# Designing a minibinder against flavodoxin, one trial at a time

The target is flavodoxin, from bacteria.

Target sequence: MKIAVISYSLTGNNEVLAKGVAGALPAEHIRLTEDKRRTNATIFGDVVLGRTPKVRPGPESMAPYDLVIFVGPVWMGTAAFPFRAYFRRLKKEAKRYAYISLSGGSLGSNTKLSANLKKQTGRAPEAVVDLHIADLLPQDPKPTTKDIGAYRVSEETARRLTGTVVGKLREKVLKEA

Starting binder sequence: QINAEDEEEIYELFMQLIRLYIENDGDDEEITEEELERAFRAFKRMLKEFGKKNFDKFLSEAF

The two are predicted to dock like this:
């Protein structure tokens, strides 16, 4: 089985996680980039306008793989829009997939993420792993949105989160004993 | 829970964010009137789901 980890990251947290997961499976790591720098305004606008951002590489990069594991943020309760071209391609081509996110988490769990992914791809993801930055910060006092936005995952925390993610993938997606 | 006065206020906020989107070169494509109408309906749904207070947190945490 050929596996790709396909990542998108704004602050680097999801990229560090994606690198760890790809190394541990193992899997090929495909890092998505955009030509233009993201701001809150461009994220908001793409979400409400329903735009499909242009990304490199394009979704044809999925062709060699049997299983695709997306790692990226959650934007307004849905998967980050840079993946949208890939999800549109998955609607046309049956591939197994999962979604992994290290997101902010101050609004709680992203409970509609799986349903939204199913709507975009035509199939339910085999797993959703919804990790929260808010849970990684000291809780006394409770982290602010500024604390969450400034968070950069340490190497040690990345290894721990990778172990959690890979364990869930092996159980739910790879069905390994 | 959205009345006419709140909707006018919400529309002003929406348009401020759209102007920022344009200023930040958010897309190469021109925004049509139909797209704006759909986007405003989507924005209203998001505010209803998250609430105004939580929406500011959401924007700060997208990253």
């Amino acid at each position: 089985m050929k596996i790709a980890v396909i990542s998108y990251s704004l602050t680097g947290n999801n990229e560090v996680l994606a690198k760890g997961v790809a190394g541990a499976l193992p899997a090929e790591h495909i890092r998505l980039t955009e030509d233009k720098r993201r701001t809150n305004a461009t994220i908001f606008g793409d979400v409400v306008l329903g735009r499909t951002p242009k990304v490199r590489p394009g979704p044809e990069s999925m062709a060699p793989y049997d299983l695709v594991i997306f790692v990226g943020p959650v934007w307004m309760g849905t998967a980050a829009f840079p993946f949208r071209a890939y999800f549109r391609r998955l609607k046309k081509e049956a591939k197994r997939y999962a979604y992994i996110s290290l997101s902010g988490g101050s609004l709680g769990s992203n409970t509609k993420l799986s349903a939204n992914l199913k709507k975009q791809t035509g199939r339910a993801p085999e797993a959703v792993v919804d990790l929260h930055i808010a849970d990684l910060l000291p809780q006394d006092p409770k982290p602010t949105t500024k604390d969450i936005g400034a968070y950069r995952v340490s190497e040690e925390t990345a290894r721990r989160l990778t172990g959690t993610v890979v364990g869930k993938l092996r159980e739910k997606v790879l069905k390994e004993a | 829970q959205i009345n006419a006065e709140d909707e006018e206020e919400i529309y002003e906020l929406f348009m401020q964010l759209i102007r920022l989107y344009i200023e930040n070169d958010g897309d190469d494509e021109e925004i049509t009137e139909e797209e704006l109408e759909r986007a405003f309906r989507a924005f209203k749904r998001m505010l209803k789901e998250f609430g105004k207070k939580n929406f500011d947190k959401f924007l700060s945490e997208a990253f």

Every structure and outcome below was computed, not measured, so the binding effects are predictions and could be wrong.

## Trial 1: I18Y, K57Q and F63L

Trial 1 made three mutations to the starting design: I18Y, K57Q and F63L. Together they were predicted to diminish binding, so the starting design remained the parent sequence.

In the parent, I18 on the binder's first helix made only slight contact with the target's F44 and V48. K57, on the third helix, lay against the target's L107, and F63, at the chain's end, touched L10, T39 and N40. The variant's complex could not be modelled reliably, so its new contacts are unknown. One possible factor is that leucine lacks phenylalanine's aromatic ring, but the trial can't separate the three changes.

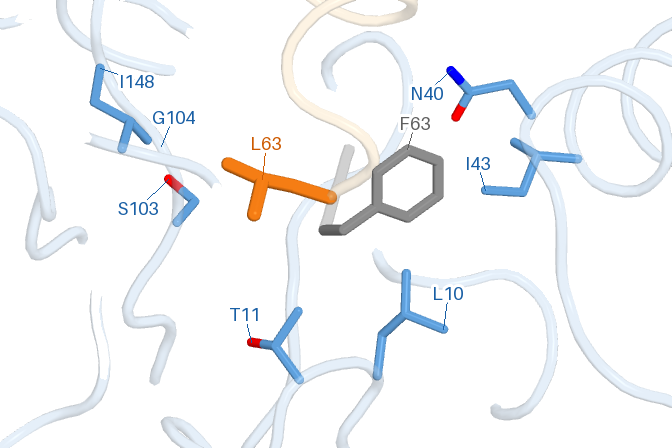
F63L on the binder, with the old side chain in gray, the new one in orange and the target's residues, including L10, T11, N40 and I148, in blue. Each close-up shows one of several predicted models, with close polar atoms joined by dashes; only those that persist from model to model count as bonds in the text.

## Trial 2: D25E, M46G and L59V

Trial 2 combined D25E, M46G and L59V. This set ranked worse than the parent sequence in the predictions and was not carried forward.

D25, on the first helix, formed a salt bridge with the target's K36. M46, on the second helix, sat against V48 and M76, while L59, on the third, covered F44. Again there was no dependable model of the variant. D25E kept the negative charge, whereas M46G removed a whole side chain and L59V shortened one. Lost hydrophobic contact may therefore have contributed, though no single mutation can be blamed.

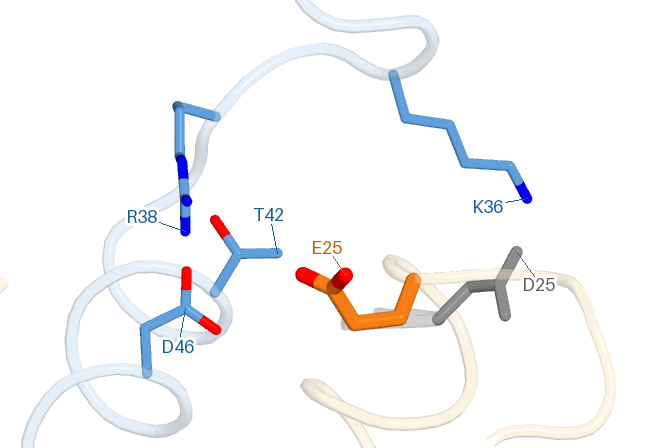
D25E on the binder, near the target's K36, R38, T42 and D46.

## Trial 3: S60Y

Trial 3 tested S60Y alone. Predicted binding was essentially unchanged, and the parent sequence was kept.

S60 is on the third helix, where its small side chain rested against the target's T145. The much larger tyrosine made only light contact with N40 and T145. Elsewhere, the binder's A62 gained contact with W75, while M46 lost its contact with V48. The extra aromatic bulk probably found too little surface to cover to make a difference.

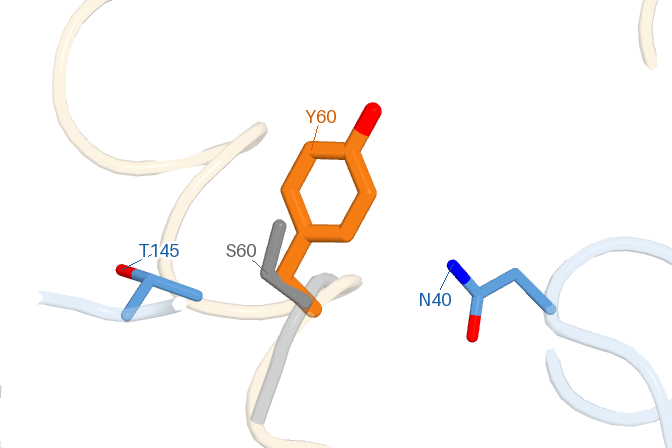
S60Y on the binder, with the target's N40 and T145.

## Trial 4: F14L

Trial 4 replaced a single aromatic residue, F14L. Computed binding went down, and the parent sequence stayed in place.

F14 lies on the first helix, where it made marginal contact with the target's F44 and V48. Leucine is also hydrophobic, but it is smaller and has no ring. That loss of aromatic surface may matter beside F44, although the variant's pose was too uncertain to show what replaced the old contacts.

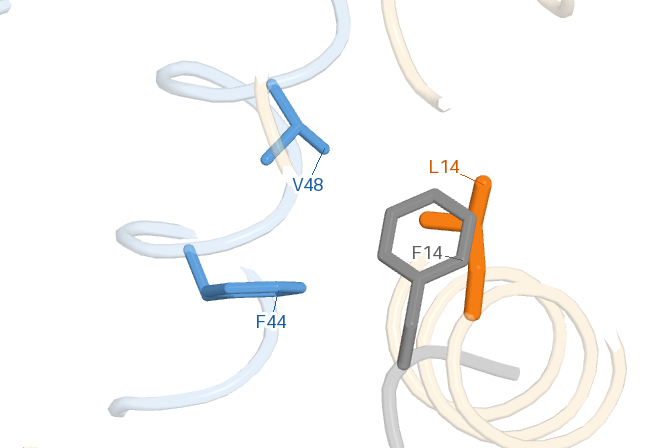
F14L on the binder, with the target's F44 and V48.

## Trial 5: L20A, A62S and F63I

Trial 5 brought together L20A, A62S and F63I. The combination was predicted to boost binding by a large margin, and it became the new parent sequence.

The first-helix residue at position 20 made slight contact with the target's A41 both before and after. At the chain's end, S62 kept A62's contact with I43 and added one with W75. The larger change was at position 63: F63 had touched L10, T39 and N40, whereas I63 sat against T11, I133 and I148. The binder's L59 also gained contacts with N40 and I43, and I18 gained one with F44, while S60 lost T145.

Isoleucine may suit this partly hydrophobic site better than the bulkier phenylalanine. Still, the three mutations were never tested separately, so the gain belongs to the set.

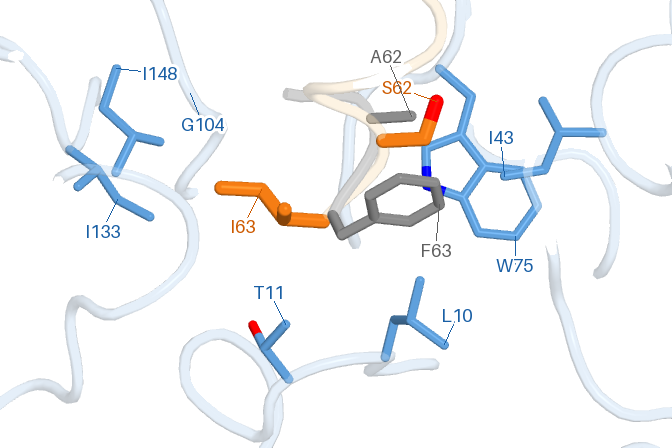
F63I and A62S on the binder, with target residues including T11, I43, W75, I133 and I148.

## Trial 6: I31K, F58Y and E61M

Trial 6 tried I31K, F58Y and E61M on the new parent sequence. The set was computed to be strongly unfavorable and was dropped.

I31, in the loop after the first helix, had rested on the target's L49. F58, on the third helix, contacted M76 and L107, and nearby E61 hydrogen-bonded to S106. No reliable complex was predicted for the variant. The mutations put a charge where a hydrophobic residue had met L49, and removed the charged, hydrogen-bonding group facing S106. Either mismatch could have hurt, and the trial doesn't say which did.

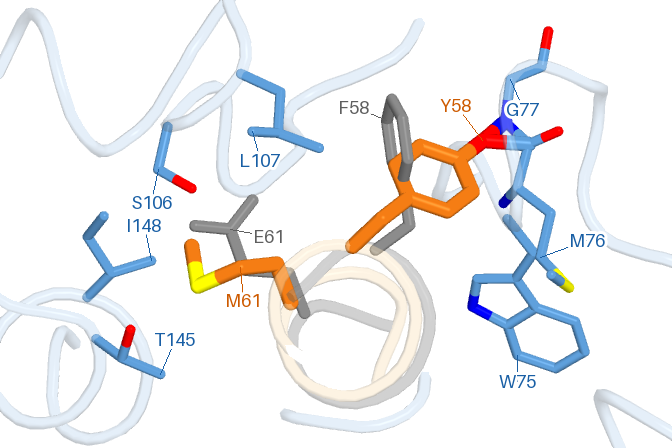
E61M and F58Y on the binder, with target residues including M76, S106, L107 and T145.

## Trial 7: M46L, E61Y and I63L

Trial 7 combined M46L, E61Y and I63L. It ranked far worse than the parent sequence in the predictions, so nothing was carried forward.

Position 46 kept its contact with the target's V47. Y61 lay against T145 but lost E61's hydrogen bond to S106, and L63 kept T11 and I133 but lost I148. Away from the mutations, D25's salt bridge with K36 disappeared, though the binder's A42 and F50 gained contacts with V48 and L107. Losing polar and charged interactions may have outweighed the added packing, but the mutations' separate effects are unknown.

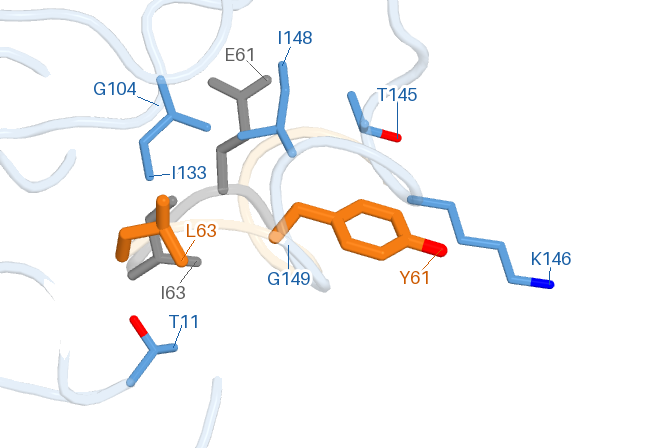
I63L and E61Y on the binder, with target residues including T11, I133, T145 and I148.

## Trial 8: A42R

Trial 8 made one mutation, A42R. It was predicted to improve binding, and R42 was carried into the next parent sequence.

A42, on the second helix, had barely met the target's V48. R42 lay against V48, and its side chain hydrogen-bonded to that residue's backbone. Alanine's side chain can't form such a bond, so arginine's longer, polar side chain offers a plausible reason for the gain.

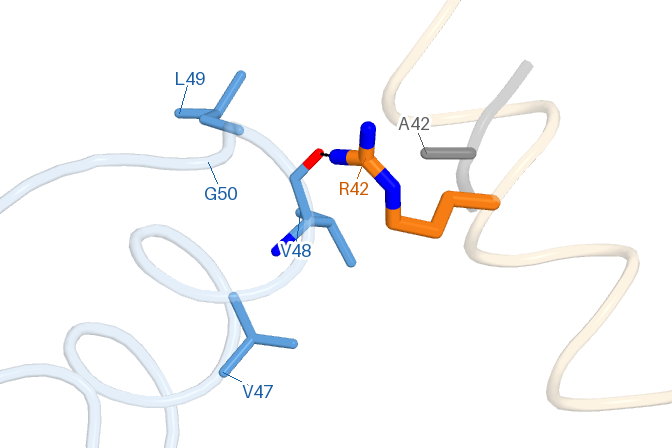
A42R on the binder, with the target's V47, V48, L49 and G50.

## Trial 9: E29H, E61D and S62T

Trial 9 introduced E29H, E61D and S62T. Predicted binding was sharply reduced, and the parent sequence with R42 was retained.

E29, in the loop after the first helix, had formed a salt bridge with the target's R51; H29 kept only a hydrogen bond and packing. D61 still bonded to S106 but lost E61's contacts with T145 and I148. T62 gained a hydrogen bond to N40 but lost those S62 had made to W75 and to the backbone of M76. L59 also lost contact with I43 and F44. Aspartate's shorter side chain may explain the reduced reach at position 61, but not necessarily the whole outcome.

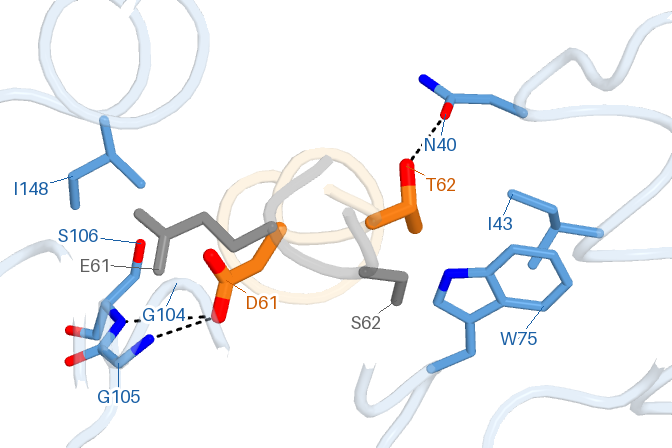
E61D and S62T on the binder, with target residues including N40, W75, S106 and I148.

## Trial 10: F14H

Trial 10 returned to position 14 with F14H. The mutation was computed to be unfavorable, and F14 was kept.

Both residues touched the target's F44, so that contact alone doesn't explain the result. Histidine is aromatic but more polar than phenylalanine, which may suit this hydrophobic neighbor less well. Elsewhere, M46 exchanged its contacts with V48 and M76 for one with V47, and F58 lost G77.

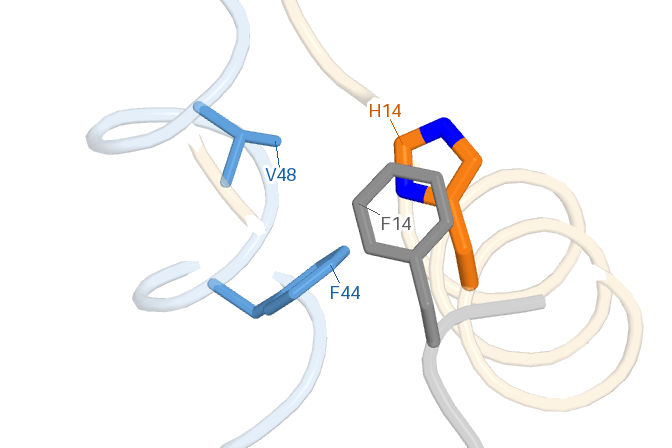
F14H on the binder, with the target's F44 and V48.

## Trial 11: Y21G, I31V and E61Q

Trial 11 grouped Y21G, I31V and E61Q. The group ranked worse in the predictions, leaving the parent sequence as it was.

Y21, on the first helix, had covered the target's A41, T42, G45 and L49 and hydrogen-bonded to D46. G21 kept only faint contact with A41 and T42. V31 still met L49, while Q61 held on to the backbone of S106 but lost the bonds to the side chains of S106 and T145. Removing tyrosine's large side chain is a likely contributor, though the three effects can't be separated.

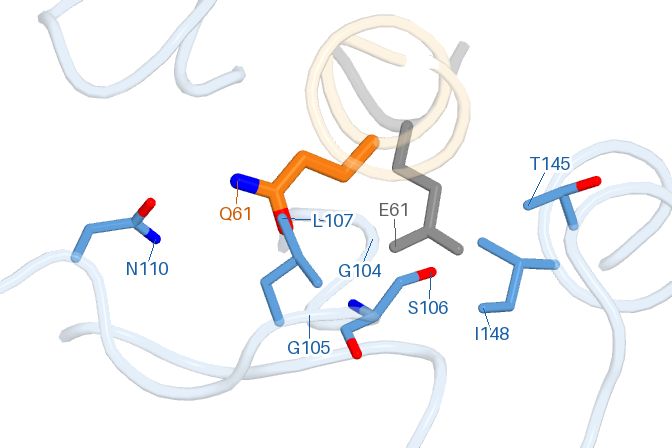
E61Q on the binder, with target residues including G104, S106, T145 and I148.

## Trial 12: A39I

Trial 12 changed only A39I. Predicted binding fell steeply, and A39 stayed in the parent sequence.

A39 sits on the second helix, against the target's V48 and L49. Isoleucine is also hydrophobic but considerably bulkier, so limited space is a reasonable inference. The variant had no trustworthy pose of its own to confirm this.

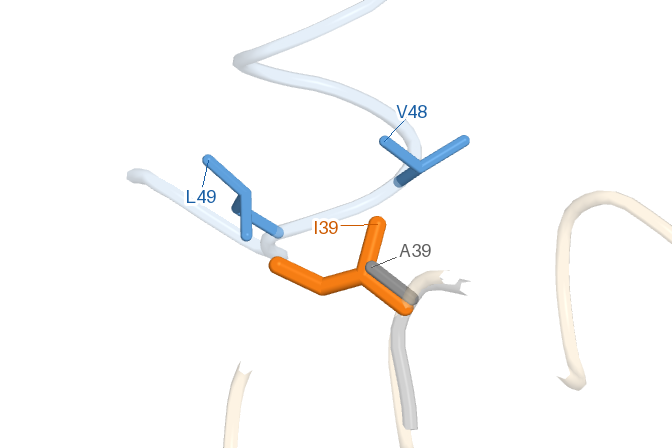
A39I laid onto the earlier design's pose, with the target's V48 and L49.

## Trial 13: D25R, L59F and S62T

Trial 13 combined D25R, L59F and S62T. The set was predicted to diminish binding greatly and was left behind.

D25 had paired with the target's K36. R25 reversed the charge and formed a salt bridge with D46 instead, while Y21 lost its hydrogen bond to D46. F59 kept L59's contacts with N40, I43, F44 and M76. T62 gained a bond to N40 but lost those to W75 and the backbone of M76. Placing a positive charge near K36 may have been costly, but the other two mutations could also have contributed.

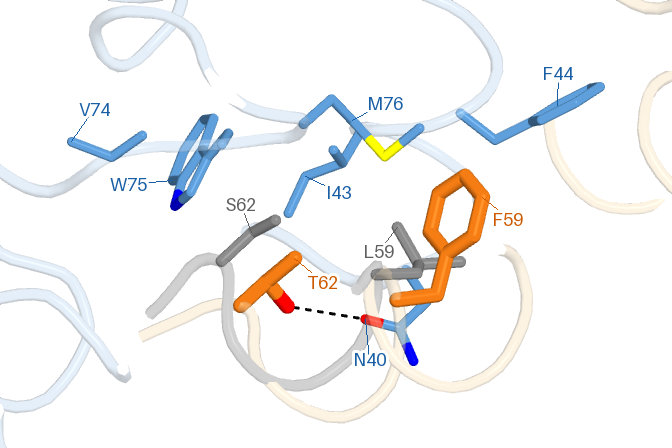
S62T and L59F on the binder, with target residues including N40, I43, F44, W75 and M76.

## Trial 14: E49Q

Trial 14 tested E49Q by itself. It ranked worse than the parent sequence in the predictions, so E49 was kept.

E49, on the second helix, formed a salt bridge with the target's K112, while Q49 scarcely reached that residue. Glutamine is similar in size but uncharged, so the lost charge pairing is the simplest explanation. The model also lost Y21's bond to D46, E29's salt bridge with R51 and M46's contact with V48.

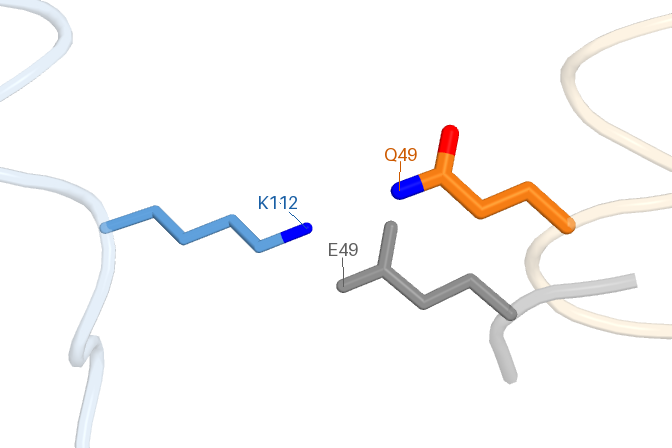
E49Q on the binder, with the target's K112.

## Trial 15: L17F, A39S and F43M

Trial 15 put L17F, A39S and F43M together. Computed binding went down sharply, and none of the three was adopted.

F17 kept the target's F44 and added A41, and M43 also kept F44. S39 gained a hydrogen bond to the backbone of V48 but lost contact with L49. Elsewhere, E29 lost its salt bridge with R51, and M46 moved from V48 and M76 to V47. Serine's polarity may fit poorly beside L49, but this set can't isolate it.

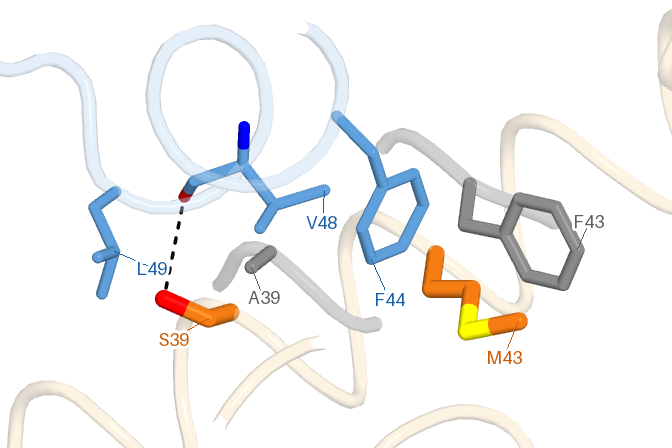
A39S and F43M on the binder, with the target's F44, V48 and L49.

## Trial 16: A39L

Trial 16 tested A39L alone. It was computed to be highly unfavorable, and the parent sequence was unchanged.

A39 had fitted against the target's V48 and L49. Leucine adds hydrophobic bulk there, and too little room is again the likely reason, although no reliable pose was available to show it.

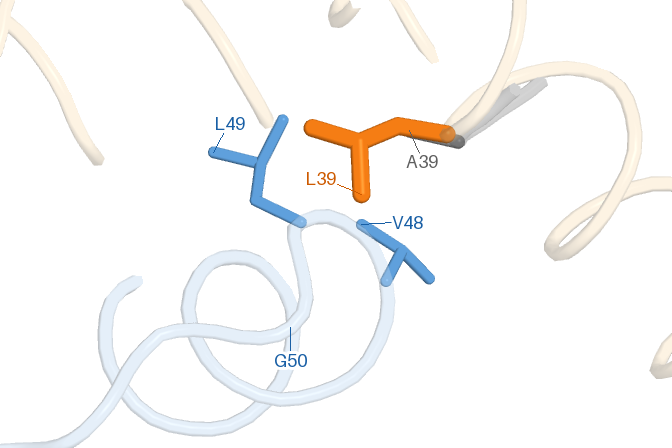
A39L laid onto the earlier design's pose, with the target's V48, L49 and G50.

## The final design

The best design was the one from Trial 8, carrying L20A, A42R, A62S and F63I. It was predicted to bind far better than the starting design.

Final binder sequence: QINAEDEEEIYELFMQLIRAYIENDGDDEEITEEELERAFRRFKRMLKEFGKKNFDKFLSESI

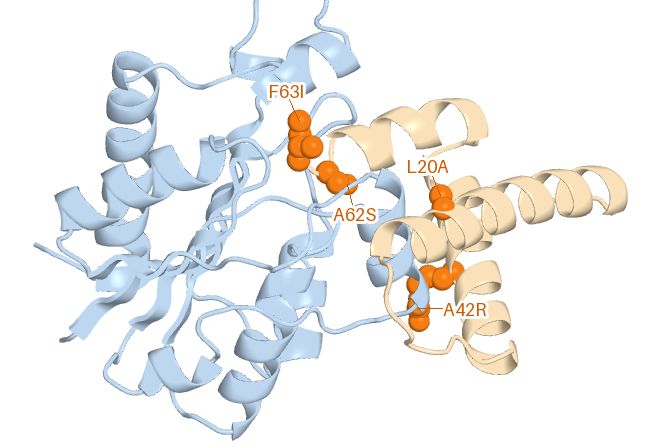
The whole final complex, with the target in pale blue, the binder in pale orange and the side chains that differ from the start as orange spheres.

## What this target wants from a binder

The predictions favor a hydrophobic core around the target's F44, V48, L49 and M76, met by the binder's L17, Y21, A39, F43, M46, F55, F58 and L59. Position 14 favors phenylalanine: both leucine and histidine were predicted to be worse. Position 39 favors alanine. Isoleucine and leucine each failed alone, and serine failed within a group, so extra bulk is best avoided there.

Charge matters around this core. E49 suits the target's K112, and its neutral replacement ranked worse on its own. Acidic residues at 25 and 29 appear well matched to K36 and R51, though their replacements were tested only in groups. R42 is the clearest single gain, with a side chain that can bond to the backbone of V48.

At the chain's end, E61 reaches S106 and T145. Every group that replaced it ranked worse, which makes it worth keeping but doesn't prove its individual value. S62 and I63 arrived in a strongly favorable set, and later groups containing S62T or I63L did poorly, so both are sensible but unisolated choices. Position 60 seems more tolerant, since S60Y made little predicted difference.

Overall, the predictions favor matching the acidic side chains to the target's basic residues, keeping hydrophobic surface over F44 and leaving the tight spot at position 39 small.